A tryptophan on one of the target's helices is the landmark of this site, forming an aromatic patch with a nearby phenylalanine. The target is the molybdopterin synthase sulfur carrier subunit from Ovalentaria, and the binder is a 119-residue nanobody. All structures and binding changes here are computed, with nothing measured at the bench.

Target sequence: MCGSLGVRGAAPDERSVWWFFMTAQVLVLYFAKSAELTGRKEEELPDVPTPISSGDLWRLLLRRHPRLSALQHHVVLAVRQQYVAVGDQVVTLADGDEVAVVPPLSGG

Starting nanobody: ELQLVESGGGLVQAGGSLTVSCAASGFPVDLSPTGWSRQAPGKERELVAAIDSLGITGYADTVKGRFTISRDNAKNTLYLQMNSLKPEDTAMYYCAKLIFRRGEFYEYWGQGTQVTVSG

Modelled complex:
Amino acid sequence: MCGSLGVRGAAPDERSVWWFFMTAQVLVLYFAKSAELTGRKEEELPDVPTPISSGDLWRLLLRRHPRLSALQHHVVLAVRQQYVAVGDQVVTLADGDEVAVVPPLSGG
Amino acid sequence: ELQLVESGGGLVQAGGSLTVSCAASGFPVDLSPTGWSRQAPGKERELVAAIDSLGITGYADTVKGRFTISRDNAKNTLYLQMNSLKPEDTAMYYCAKLIFRRGEFYEYWGQGTQVTVSG
């Protein structure tokens, strides 16, 4: 007994209470120690909230991969190849955007 | 295989409370927006509550203050706590995985659980 899929229509407009629940499909790239800690070089996250703070984005990744906590104070994210410090900075994501987890290089 | 199985519906008197549950499989409930829709006879299906991966909730005006959505990520289960029920809340209640994308809004829903409010 599978569920049903239905198109509800165009994306919600401003009259809908739901229009602020937008998401994007994001490709996460794990470099160096983060690839080691997650056991993978990349991961698709299908429904990342957007807009989202870089801190909240990091929190989602930690929930998926608790071992990433070893990098908590040393990592930088890169969104569409632009460095974003983990914190209050808000980013807007679109489908297919890449988010890289960039730990300090060999001297970090 | 994505599956959503609702349960906990039944007959309740006006002013009463009821919790409905949704066991989800095939996706983690904390990675996508999820929610509850309802459809009463002769009416359009209405999304009444949603929760996103960050735990932010939203409610239709018709239920705000009376309904509470929650989830248990360890059990991969969604809940809808319904208080101060009214006969107008009588409907089939559907658990849903929600897809809000640029240009389109989709809902994947289960088979539903009937809630009937008498009096």
């Amino acid at each position: 007994m599978c569920g049903s899929l239905g198109v509800r229509g165009a994306a919600p407009d401003e009259r809908s209470v739901w229009w602020f629940f937008m998401t994007a499909q994001v490709l996460v790239l794990y470099f160096a120690k983060s690839a080691e800690l997650t056991g993978r070089k990349e991961e698709e996250l299908p429904d990342v909230p957007t807009p989202i703070s870089s801190g909240d984005l990091w929190r989602l990744l930690l929930r998926r991969h608790p071992r990433l906590s070893a990098l908590q104070h040393h990592v930088v994210l890169a969104v569409r190849q632009q460095y974003v410090a983990v914190g209050d900075q808000v980013v807007t994501l679109a489908d297919g955007d890449e988010v890289a987890v960039v730990p300090p290089l060999s001297g970090g | 295989e994505l599956q959503l199985v609702e349960s906990g519906g039944g007959l309740v008197q006006a002013g009463g409370s009821l919790t409905v549950s949704c066991a989800a499989s095939g996706f983690p409930v904390d990675l996508s927006p999820t929610g509850w829709s309802r459809q009463a006879p002769g009416k359009e299906r209405e999304l009444v509550a949603a929760i996103d991966s960050l735990g932010i909730t939203g409610y239709a005006d018709t239920v705000k203050g009376r309904f509470t959505i929650s989830r248990d990520n360890a059990k991969n289960t969604l809940y809808l706590q319904m208080n101060s029920l009214k006969p107008e809340d009588t409907a089939m209640y559907y658990c849903a995985k929600l897809i809000f994308r640029r240009g389109e809004f989709y809902e994947y829903w289960g088979q539903g659980t009937q809630v009937t409010v008498s009096g």

Numbering is sequential along each chain, with no antibody scheme applied. At the start, the binder's L47, A50, D52 and F100 gather around target W18 and F21. CDR1 meets target D47, R63 and R64, while the end of CDR3 runs alongside the target's N-terminal strand. Each round makes swaps in the best design so far, called the parent.

## Round 1: Y59R

Y59R lowers predicted affinity. In the parent, this CDR2 tyrosine only grazes target V17 and W18, and the variant cannot be placed reliably. A charge may be unwelcome beside that hydrophobic patch, but such light contact explains little.

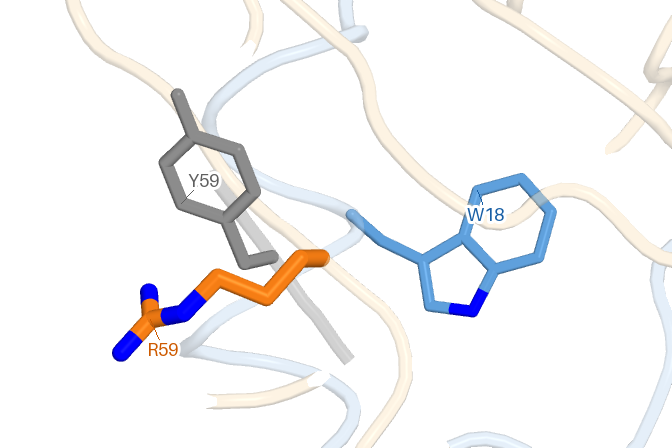
Y59R beside target W18, with the old side chain in gray, the new one in orange and the target in blue. The close-ups each come from a single predicted structure, whose polar contacts are dashed; only those that persist from model to model count as bonds in the text.

## Round 2: E104T

Modelled with the target, the E104T variant is seemingly a far weaker binder. E104 in CDR3 merely brushes target G9, A10 and A11, so its contacts do not explain why the variant has no dependable binding mode. Threonine's branch close to the backbone might disturb the loop's shape.

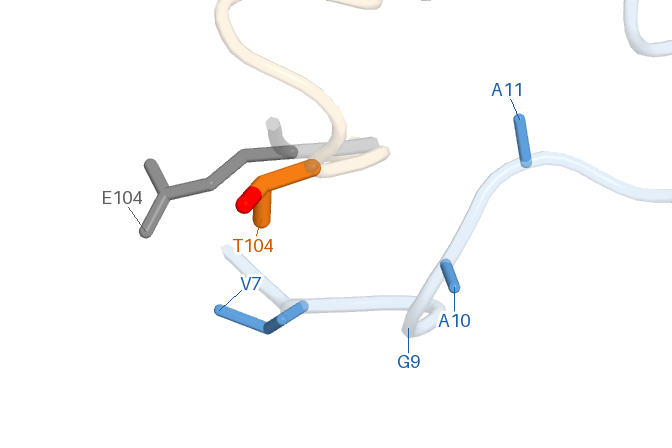
E104T with target V7, G9, A10 and A11.

## Round 3: Y59R+R101L+G103L+F105P

With Y59R+R101L+G103L+F105P, predicted recognition is far poorer than in the parent, and no convincing complex emerges. In the parent's CDR3, R101 forms salt bridges with target D47 and D95, G103 bonds backbone to backbone with target A11, and F105 does so with target R8 and G9. Leucine cannot form salt bridges, and proline lacks a backbone NH to donate. Either could hurt, but Y59R is already unfavorable alone, and the blame cannot be divided.

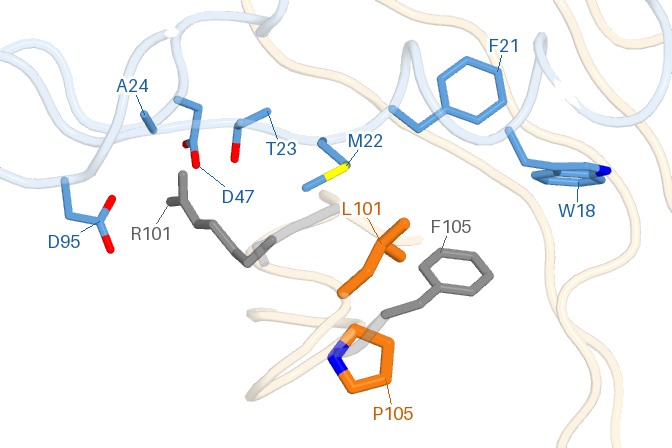
R101L and F105P, with target residues including W18, F21, D47 and D95.

## Round 4: K97R

K97R is likely very detrimental to binding. The lysine, at the base of CDR3, has only marginal contact with target D47, and the variant's placement is uncertain. Since the charge is retained, the bulkier guanidinium group may simply fit badly.

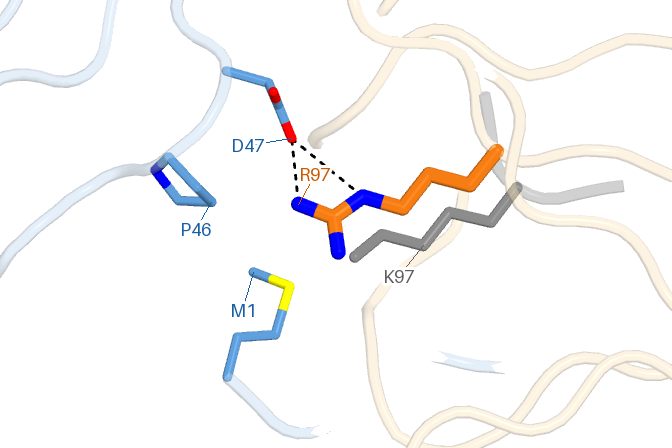
K97R near target M1, P46 and D47.

## Round 5: R101N

The predicted consequence of R101N is greatly weakened binding. Besides pairing with target D47 and D95, the arginine donates a hydrogen bond to the backbone of target P46. There is no trustworthy model of the new contacts, but a short, neutral asparagine probably cannot do the same job.

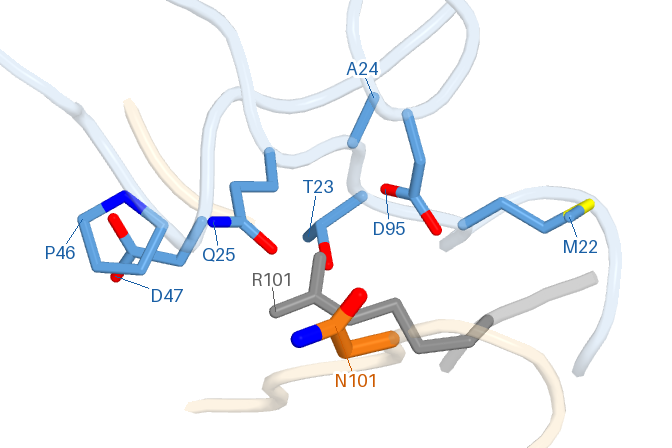
R101N among target T23, P46, D47 and D95.

## Round 6: G58A

With G58A, engagement with the target likely intensifies. The CDR2 glycine hardly reaches target W18 and F21, whereas alanine rests against both and against V17. The added methyl plausibly fills a small hydrophobic gap, with no polar group to strip of water. A hydrogen bond from the binder's F100 backbone to target T23 is lost, but G58A comes out ahead and joins the parent.

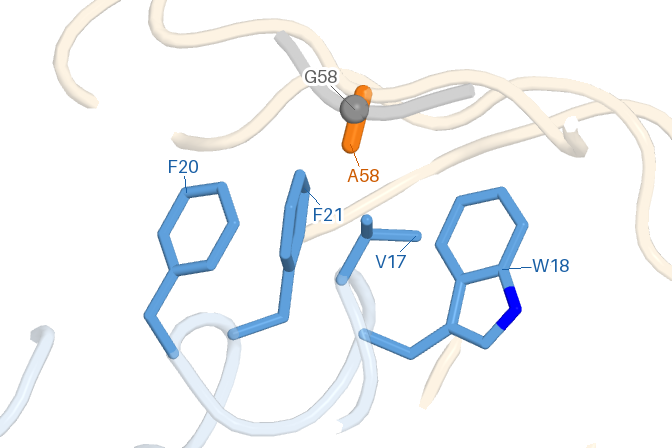
G58A facing target V17, W18, F20 and F21.

## Round 7: R101A

R101A sends predicted affinity sharply down. Alanine removes the group that bonds to target P46, D47 and D95, and the binder no longer settles into a clear position. Together with R101N, this suggests a need for arginine's reach, charge or hydrogen bond donors.

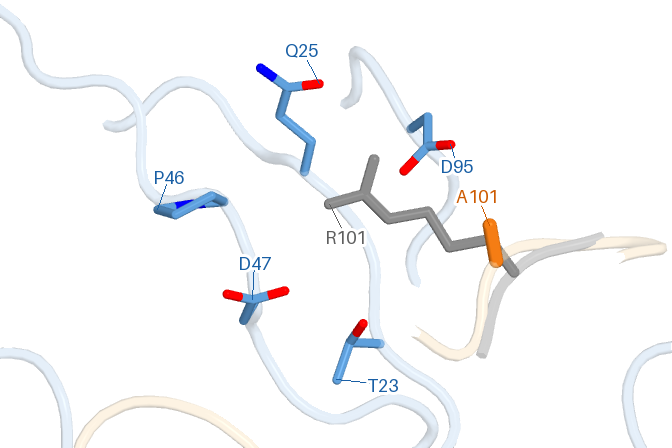
R101A with target T23, Q25, P46, D47 and D95.

## Round 8: S32Q

The modelled S32Q variant looks like a weaker binder. The CDR1 serine hydrogen bonds to target D47, while glutamine only skims D47, P49 and L60, and the binder shifts. Its D30 gives up bonds to target R63 for a salt bridge with R59, its L31 moves from target R64 to D56, and its P28 meets target R63. These new contacts apparently do not repay the losses.

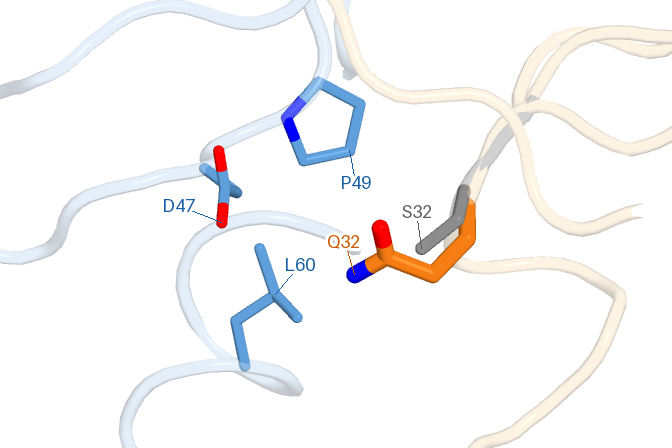
S32Q near target D47, P49 and L60, with the old binder laid onto the new pose.

## Round 9: S32R

In the S32R variant, computed recognition is poorer than in the parent. Arginine replaces the hydrogen bond to target D47 with a salt bridge, and binder F100 regains its bond to target T23. However, binder L31 comes away from target R64, and binder P33 from target D47. A long side chain here seems to disrupt neighboring packing even when its charge complements the target.

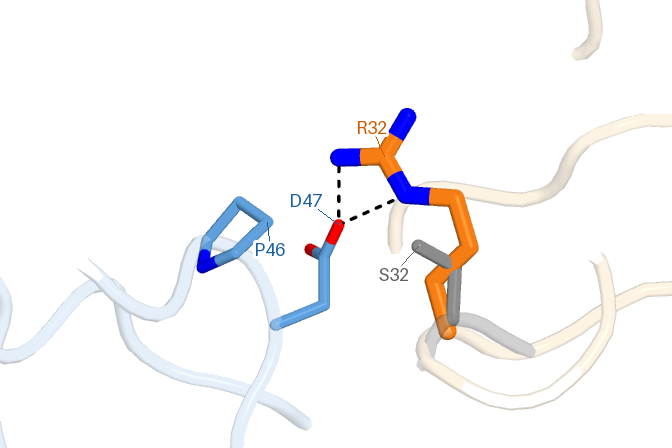
S32R beside target P46 and D47.

## Round 10: D30L+S32H+Y106L+Y108Q

D30L+S32H+Y106L+Y108Q is likely to harm binding severely. In CDR1 it removes the acid paired with target R63 and the serine bonded to target D47. The two CDR3 tyrosines have only glancing contact with target S4, L5 and V7. That makes CDR1 the more obvious suspect, though four swaps and an unresolved complex leave the cause open.

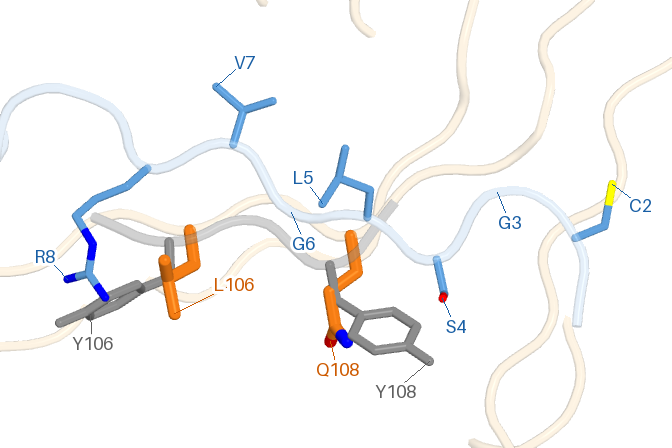
Y106L and Y108Q along target residues C2 to R8.

## Round 11: A50L+Y59M+F105E+E107M

The expected result of A50L+Y59M+F105E+E107M is weakened binding. L50 lies against target W18 and F21 as alanine does, and both methionines stay peripheral, like the residues they replace. Position 105 trades a backbone hydrogen bond with target G9 for packing against A11. Looser strand pairing could be the cost, but no swap is isolated.

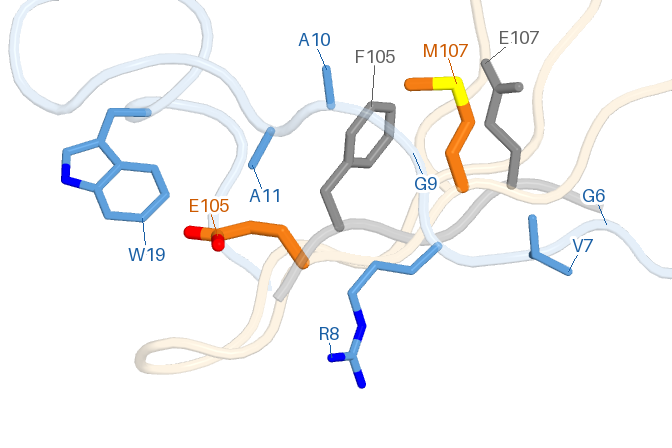
F105E and E107M with target G6 to A11 and W19.

## Round 12: L31F

L31F likely tightens the binder's hold on the target. Phenylalanine keeps this CDR1 position against target R64, and its backbone now hydrogen bonds to that residue. A flat aromatic ring is a good partner for arginine, which may explain the gain. Binder K97 also acquires a salt bridge with target D47. The parent now carries L31F+G58A.

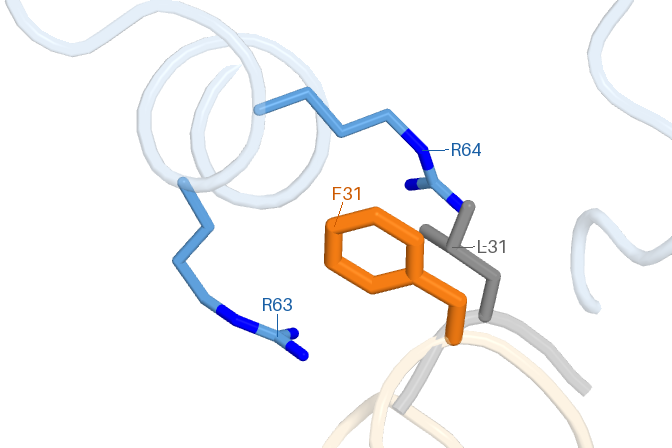
L31F next to target R63 and R64.

## Round 13: F105T

Predicted affinity is essentially flat with F105T. Phenylalanine leans on target R8 and pairs with its backbone, whereas threonine bonds to the backbone of target G9 and A10. Among other adjustments, binder E104 gains a salt bridge with target R8, and binder Y106 leaves target V7. The exchanges appear to cancel, and the parent keeps F105.

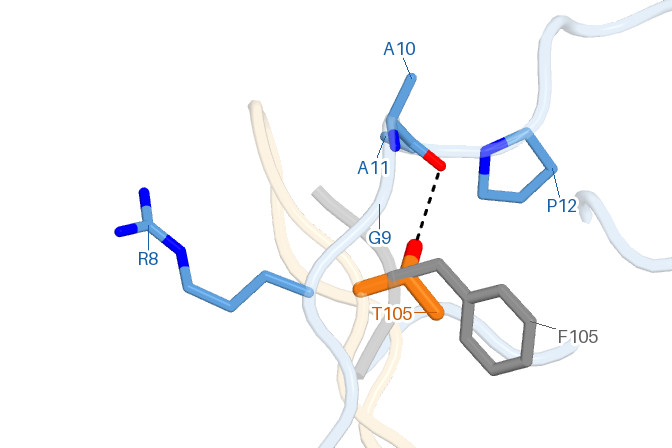
F105T alongside target R8 to P12.

## Round 14: D52N+K97F+G103S+F105Y

As modelled, D52N+K97F+G103S+F105Y appears to bind far more weakly. In the parent, D52 sits against target F21, K97 pairs with target D47, G103 brushes target A10 and A11, and F105 engages target R8. The variant's orientation is unclear. K97F necessarily removes a salt bridge, though the other swaps may contribute.

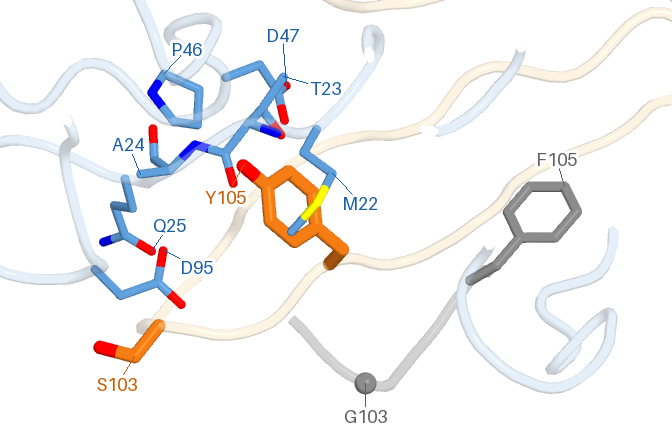
F105Y and G103S, with the variant laid onto the parent's pose and target residues including T23, D47 and D95.

## Round 15: E104Y

With E104Y, predicted recognition about equals the parent's. Glutamate scarcely meets target A11, and tyrosine makes similarly faint contact with G9 to A11. The negative charge thus seems dispensable, so its loss is an unlikely explanation for E104T. The swap is not kept.

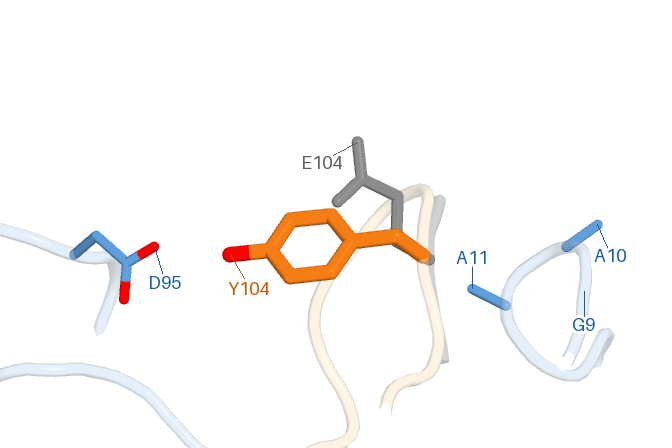
E104Y with target G9, A10, A11 and D95.

## Round 16: K97N

K97N is expected to be highly damaging to binding. Asparagine cannot maintain the salt bridge to target D47, and no reliable arrangement is found. Because arginine also fares badly, lysine's shape probably matters, perhaps in supporting CDR3.

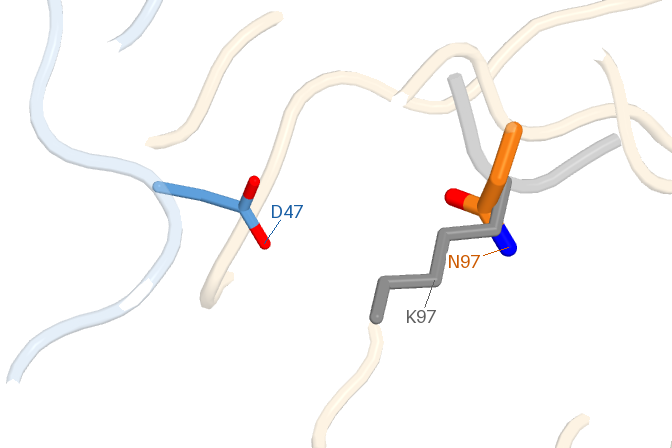
K97N near target D47, with the variant laid onto the parent's pose.

## Round 17: D30E+A50L+E104D+Y106R

The computed consequence of D30E+A50L+E104D+Y106R is strengthened binding. E30 preserves the salt bridge and backbone hydrogen bond to target R63, and L50 offers a larger hydrophobic group to target W18 and F21. D104 has no lasting target contact, while position 106 exchanges packing on target L5 and V7 for a light touch on R8 and G9.

Elsewhere, binder L2, I56 and F105 gain contact with target L5, F21 and A11, respectively. Binder R45 loses a hydrogen bond to target R8, F100 its contact with target P12, and R101 its salt bridge with target D95. No single swap earns the credit, and A50L also appears in the losing combination of round 11. All four are carried forward.

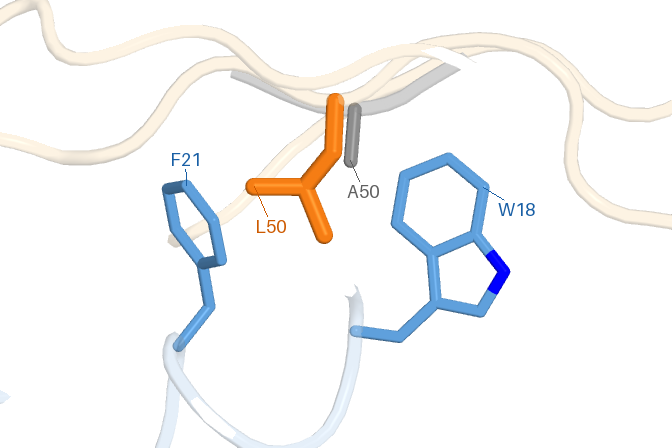
A50L against target W18 and F21.

## The resulting design

The overall best is D30E+L31F+A50L+G58A+E104D+Y106R, predicted to bind far better than the start, with a confidently modelled interface.

Final sequence: ELQLVESGGGLVQAGGSLTVSCAASGFPVEFSPTGWSRQAPGKERELVALIDSLGITAYADTVKGRFTISRDNAKNTLYLQMNSLKPEDTAMYYCAKLIFRRGDFREYWGQGTQVTVSG

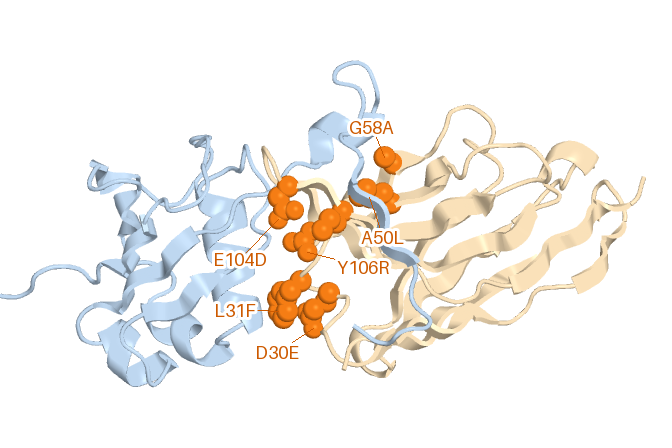
The whole final complex, with the target in pale blue, the binder in pale orange and side chains that differ from the start as orange spheres.

The predictions favor hydrophobic cover over target W18 and F21, supplied by binder L47, L50, I56, A58 and F100. Alanine at 58 is the one gain there demonstrated alone. Binder L54 covers a second patch around target P49, I52 and L60. Facing target R63 and R64, the favored CDR1 has an acid at 30 and phenylalanine at 31.

Near target D47, the models prefer a small serine at 32, lysine at 97 and arginine at 101. Contacts only partly explain this, since the final model shows no salt bridge for either basic residue, although R101 still bonds to the backbone of target P46. Along the target's N-terminal strand, binder F105, E107 and W109 pair through their backbones, and the partners vary between designs. Some side chain freedom exists here, with threonine tolerated at 105 and tyrosine at 104.

The predictions argue against long side chains at 32, arginine at 59, replacing K97, shortening R101 and threonine at 104. They also caution against adding a salt bridge at the expense of the packing around it.